User: The target is an integrase DNA-binding domain-containing protein from Pseudomonadota.

Target sequence: MALKITPLSDSALKAAKPREKPYKLADGEGLYLELMPTASKLWRLKYRHLGKENRLALGSYPEVTLVQARKKRSEARQLISEGKDPFA

Starting nanobody, numbered sequentially along the chain: QVQLQESGGGLVQAGGSLRLSCTTSGFTGNNYNGSWFRQAPGEEREFVGAILASRGSTYYADSVKGRFTISRDNAKNTFYLQMNSLKTEDTAVYYCAALDGDYRAPDNKVYWGQGTQVTVSS

The structures are computed rather than measured, and each edit's effect is inferred from the predicted interface.

What happens in the first round, with binder edits A105→Y + N108→W?

Model: The pair comes out level with the starting design in the prediction. Both edits lie in CDR3, where the backbone of A105 and residue N108 each hydrogen-bond to target R44. Y105 finds no lasting partner, while W108 rests against target M36. Binder P106 also loses its backbone hydrogen bond to target R55. New packing may offset the lost polar contacts. The starting design remains the reference, the one on which edits are made and judged.

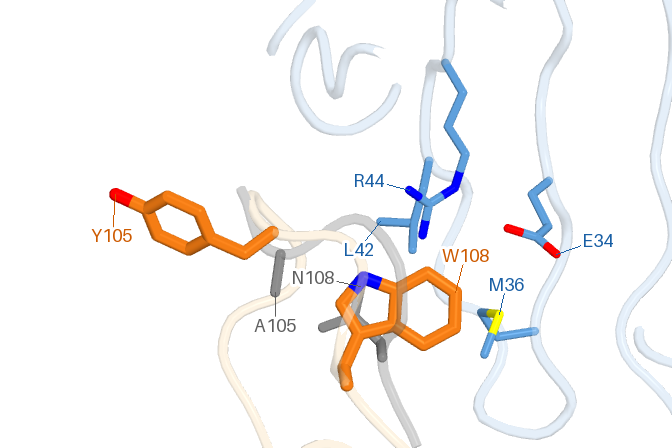
Binder edits A105→Y + N108→W are shown with target E34, M36, L42 and R44, with old side chains in gray, new ones in orange and target residues in blue. Dashes in these pictures mark polar contacts in a single prediction; the text goes by what most predictions agree on, which may be fewer bonds.

User: What about V110→Y, also in CDR3?

Model: The prediction is essentially unchanged, so the reference keeps V110. Valine lies against target P37, and the larger tyrosine extends to target P22 and M36 as well. An aromatic ring is a reasonable partner for proline and methionine, but the broader contact brings no evident benefit.

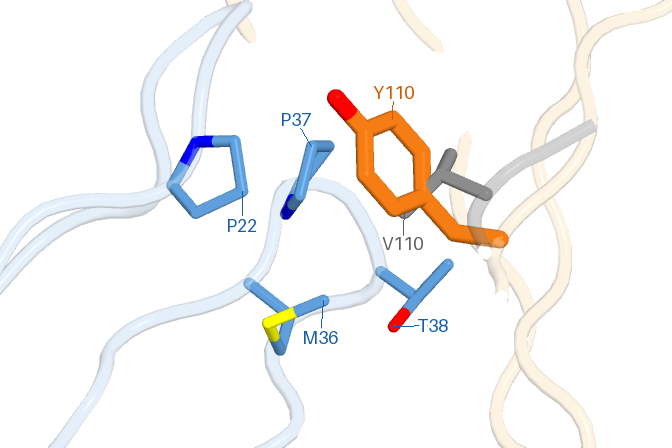
Binder edit V110→Y is shown with target P22, M36, P37 and T38.

User: How does R55→K in the binder's CDR2 fare?

Model: It ties with the reference and is not kept. Binder R55 forms a salt bridge with target E63, whereas the shorter lysine, though still positive, makes no persistent contact. That suggests this bridge contributes little.

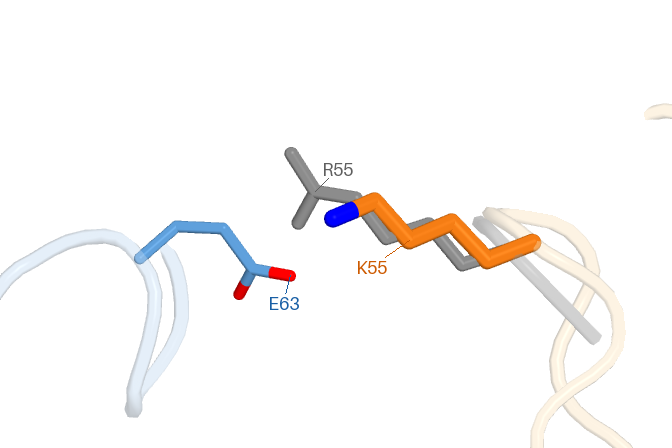
Binder edit R55→K is shown with target E63.

User: And A97→S, at the base of CDR3?

Model: That comes out behind in the prediction, and A97 stays. Alanine and serine both only graze target T38, so the contacts do not explain the loss. One possibility is that a hydroxyl is poorly accommodated at the foot of the loop.

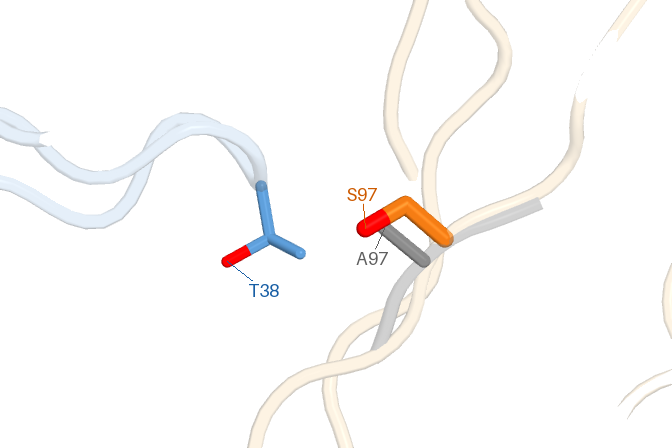
Binder edit A97→S is shown with target T38.

User: What does P106→I + N108→Q do in CDR3?

Model: This pair comes out ahead in the prediction and becomes the reference. P106 offers a backbone hydrogen bond to target R55, while I106 instead nestles against target R44, R55 and A57. Meanwhile, Q108 gives up the hydrogen bond from N108 to target R44 and finds no regular replacement.

Isoleucine plausibly suits this strand surface, where alanine and the hydrocarbon stems of the arginines offer nonpolar contact. Since the edits arrive together, neither can be credited alone.

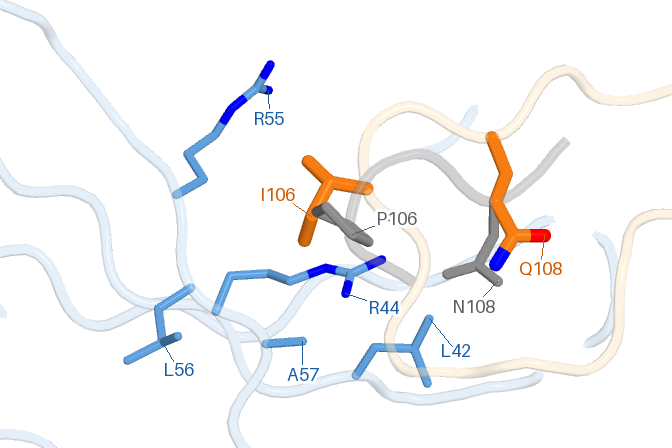
Binder edits P106→I + N108→Q are shown with target L42, R44, R55, L56 and A57.

User: On that reference, what is the effect of D107→E?

Model: It falls behind in the prediction and is dropped. In CDR3, D107 forms a salt bridge with target R55, but E107 holds no stable contact. The charge is the same and the side chain is only one methylene longer, so this pairing seems to depend on where the carboxylate sits.

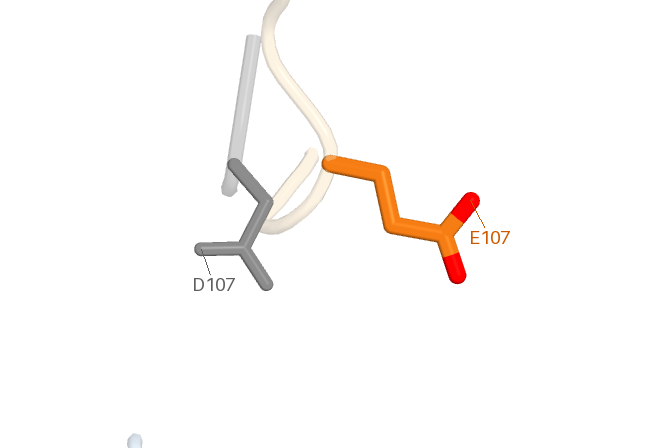
Binder edit D107→E is shown with the old binder laid onto the new pose and no target residue close enough to draw.

User: How about A105→L in the same loop?

Model: Leucine comes out ahead in the prediction, joining I106 and Q108 in the reference. Position 105 keeps its backbone hydrogen bond to target R44, and the new side chain adds no target contact. Elsewhere, framework F47 picks up target A39. Leucine may influence the loop's shape or the binder's seating, but the local contacts leave the gain unexplained.

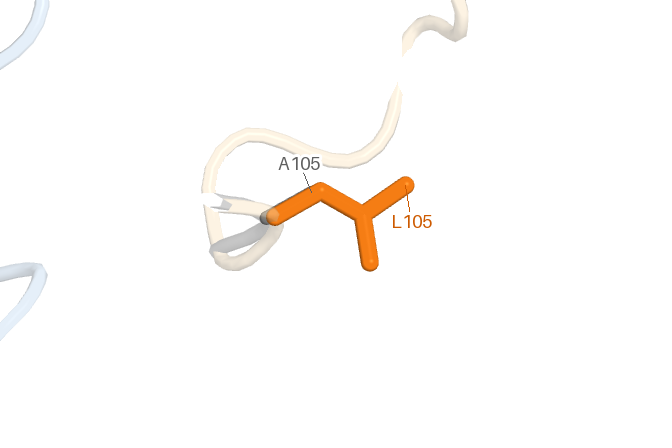
Binder edit A105→L is shown with no target residue close enough to draw.

User: What happens with S54→R in CDR2?

Model: The design stays about level, and the reference retains S54. Neither serine nor arginine engages the target consistently, so the added length and positive charge appear to find no partner.

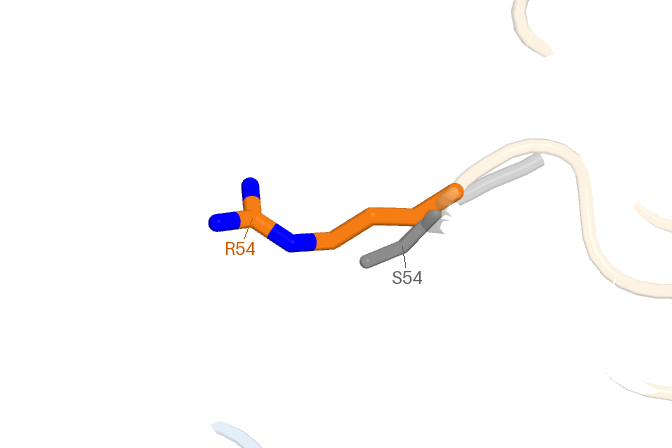
Binder edit S54→R is shown with no target residue near enough to include.

User: And S57→T, further along CDR2?

Model: The prediction again shows no real difference, so S57 stays. Threonine keeps the hydroxyl and adds a methyl group, but neither residue has a sustained contact with the target.

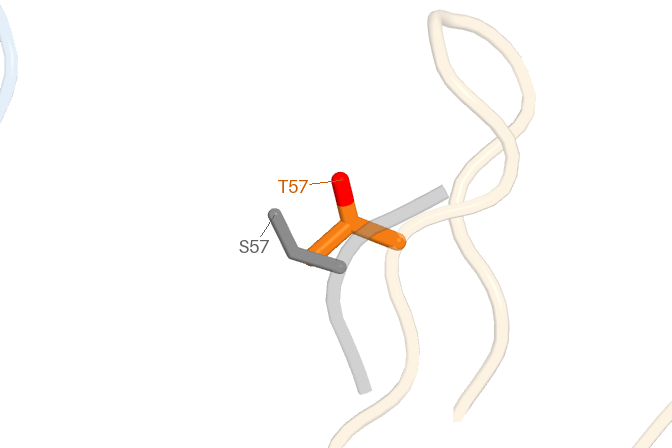
Binder edit S57→T is shown with no target residue within drawing range.

User: What does a round with R104→G + D107→N in CDR3 give?

Model: It comes out far behind in the prediction, and neither edit is kept. Binder R104 brushes target R44 and A57, while glycine brushes only A57. Neutral N107 loses the salt bridge to target R55, and binder Y103 shifts from target G59 to L42 and S60.

Losing the bridge is a likely contributor, in line with D107→E. Glycine could also loosen the loop, and this round cannot separate those effects.

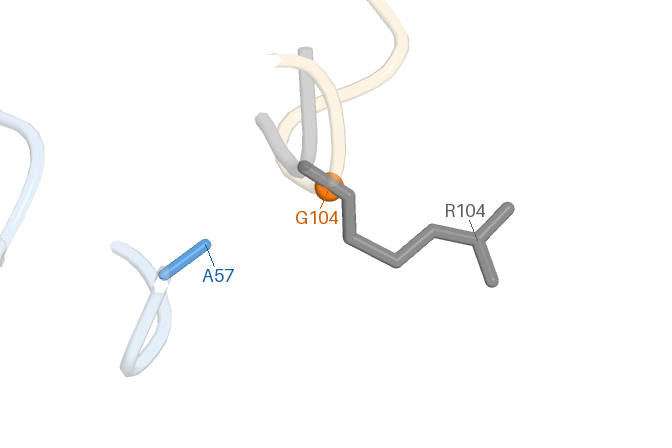
Binder edit R104→G is shown with target A57.

User: Back at binder position 55, what about R55→Y?

Model: Tyrosine finishes even with the reference, which keeps its arginine. The salt bridge to target E63 disappears, and the ring gains no dependable contact. Together with the lysine result, this suggests the CDR2 bridge is dispensable, unlike the one made by binder D107.

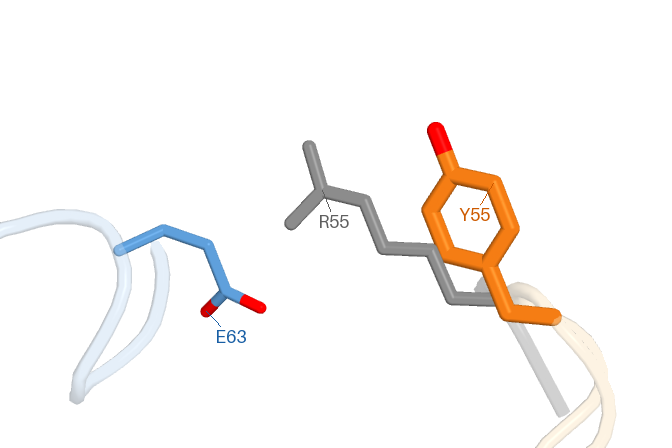
Binder edit R55→Y is shown with target E63.

User: How does N33→L in CDR1 do?

Model: The prediction puts it far behind, so N33 stays. Both residues sit against target T38, and binder Y59 even gains contact with target P18, so the contacts do not account for so large a drop. Target T38 and nearby S40 carry hydroxyls, and N33 hydrogen-bonds to S40 in the starting design. A polar amide may therefore suit this spot better than leucine.

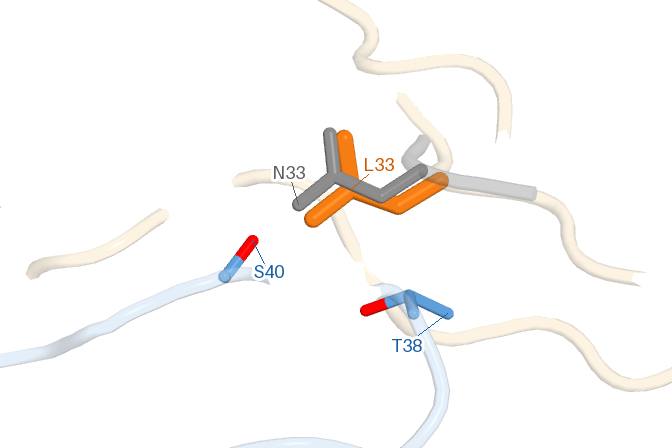
Binder edit N33→L is shown with target T38 and S40.

User: What about S35→Q, also in CDR1?

Model: This lands far behind in the prediction and is discarded. S35 hydrogen-bonds to the backbone of target P37 and fits against T38. The glutamine variant cannot be placed reliably on the target, so its contacts are unknown. A reasonable inference is that the longer side chain does not fit where serine approaches the target backbone so closely.

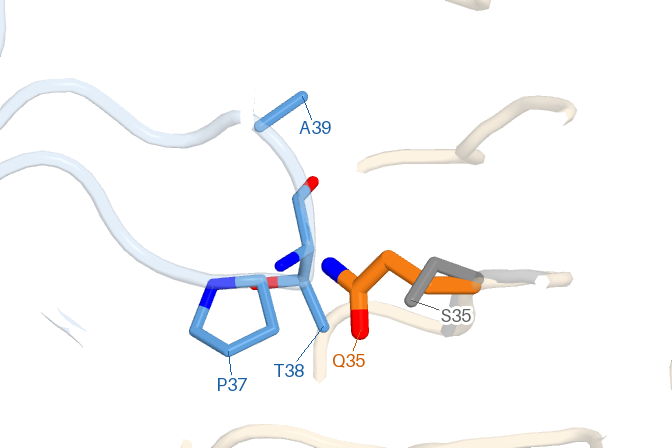
Binder edit S35→Q is shown with target P37, T38 and A39, with the variant laid onto the earlier design's pose.

User: And G34→Y, between those positions?

Model: It comes out roughly level, and G34 is retained. Either residue only skims target T38, although binder I106 loses its contact with target R44 in the variant. The ring may point away from the interface, which would explain why so much added bulk is tolerated.

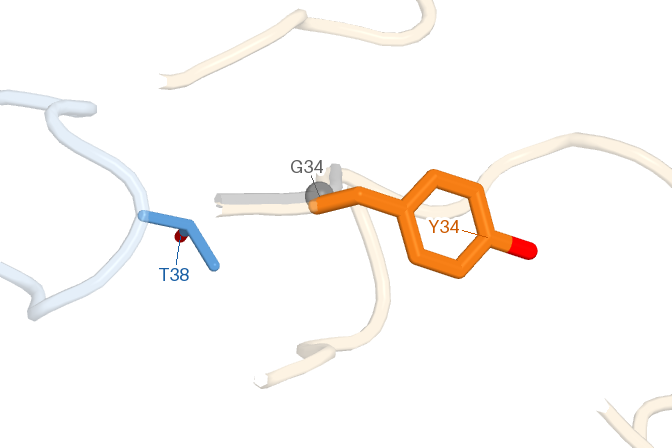
Binder edit G34→Y is shown with target T38.

User: What does L99→Y do in CDR3?

Model: Tyrosine comes out behind in the prediction, leaving the reference as it is. Like leucine, it presses against target M36 and T38. Elsewhere, binder I106 gains contact around target L56, while binder F47 loses target A39. Those shifts suggest that the bigger ring nudges the binder into a less favorable position.

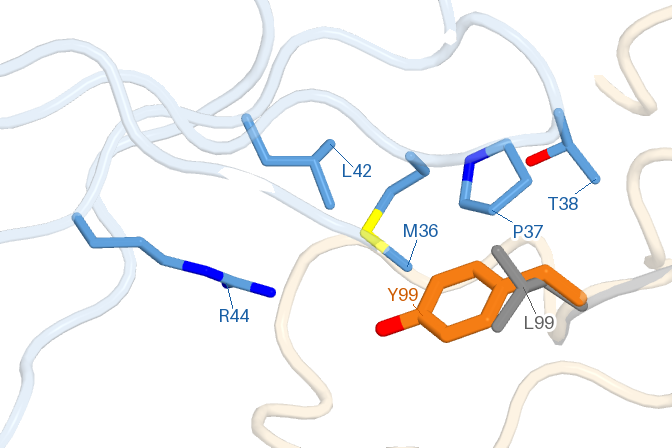
Binder edit L99→Y is shown with target M36, P37, T38, L42 and R44.

User: And L99→A at the same position?

Model: Alanine moves the design ahead in the prediction and enters the reference. It has only glancing contact with target M36 and T38, and binder A50 also loses T38. However, binder F37 gains target P18, and binder Y103 gains target A57.

With tyrosine behind leucine and alanine ahead, the trend favors a small side chain. Less bulk here may let the surrounding surfaces settle together.

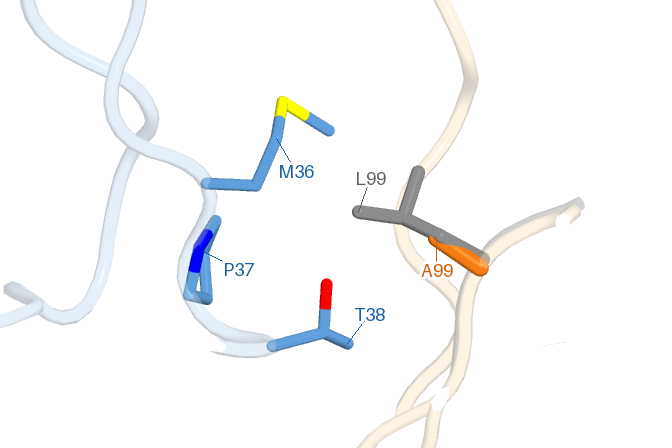
Binder edit L99→A is shown with target M36, P37 and T38.

User: What happens with its CDR3 neighbor, A98→S?

Model: The design comes out behind in the prediction, so A98 stays. Both residues make only faint contact with target T38. Binder N33 gains hydrogen bonds to target S40 and the T38 backbone, but binder F47, L52 and Y103 lose their packing against target A39, S40 and A57, respectively. The added hydrogen bonds apparently fail to make up for that.

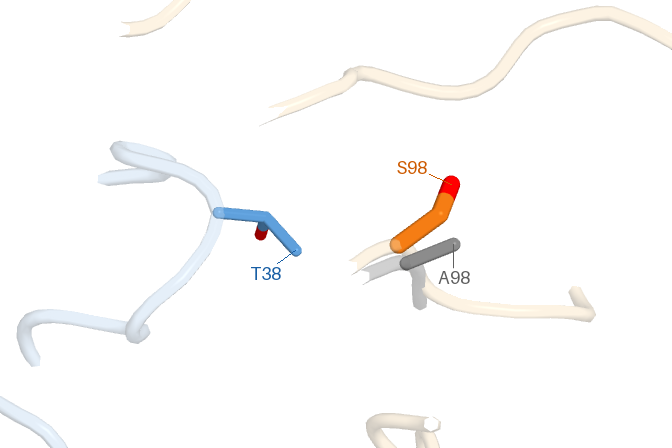
Binder edit A98→S is shown with target T38.

User: Which design is best overall, and what does this target want from a binder?

Model: The best carries L99→A + A105→L + P106→I + N108→Q. It comes out far ahead of the starting design in the prediction, with a confidently modelled interface.

Final sequence: QVQLQESGGGLVQAGGSLRLSCTTSGFTGNNYNGSWFRQAPGEEREFVGAILASRGSTYYADSVKGRFTISRDNAKNTFYLQMNSLKTEDTAVYYCAAADGDYRLIDQKVYWGQGTQVTVSS

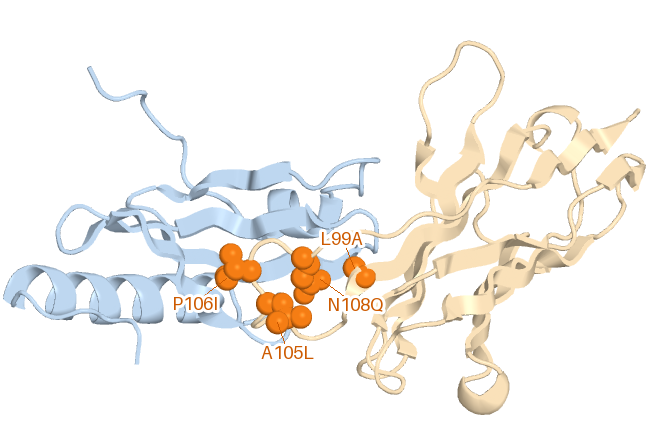
The whole final complex is shown with the target in pale blue, the binder in pale orange and the side chains that differ from the start as orange spheres.

The predictions favor a close, uncrowded fit around target M36 to S40. On the binder, that means polar N33 against target T38, small S35 hydrogen-bonding to the target P37 backbone, and alanines at 97, 98 and 99.

Along the target's strands, they favor a CDR3 with leucine at 105, whose backbone bonds to target R44, and aspartate at 107 to pair with target R55. Nonpolar I106 covers target R44, R55 and A57, though its benefit is seen only together with Q108. Binder Y103 and framework F37, R45, F47 and W112 also form part of the modelled interface, with R45 bridging to target E20, but no round tests them.

Edits at binder positions 34, 54, 55, 57 and 110 make little difference. The predictions argue against leucine at 33, a longer side chain such as glutamine at 35, serine at 97 or 98, a bulky ring at 99, and changes that break the salt bridge from D107.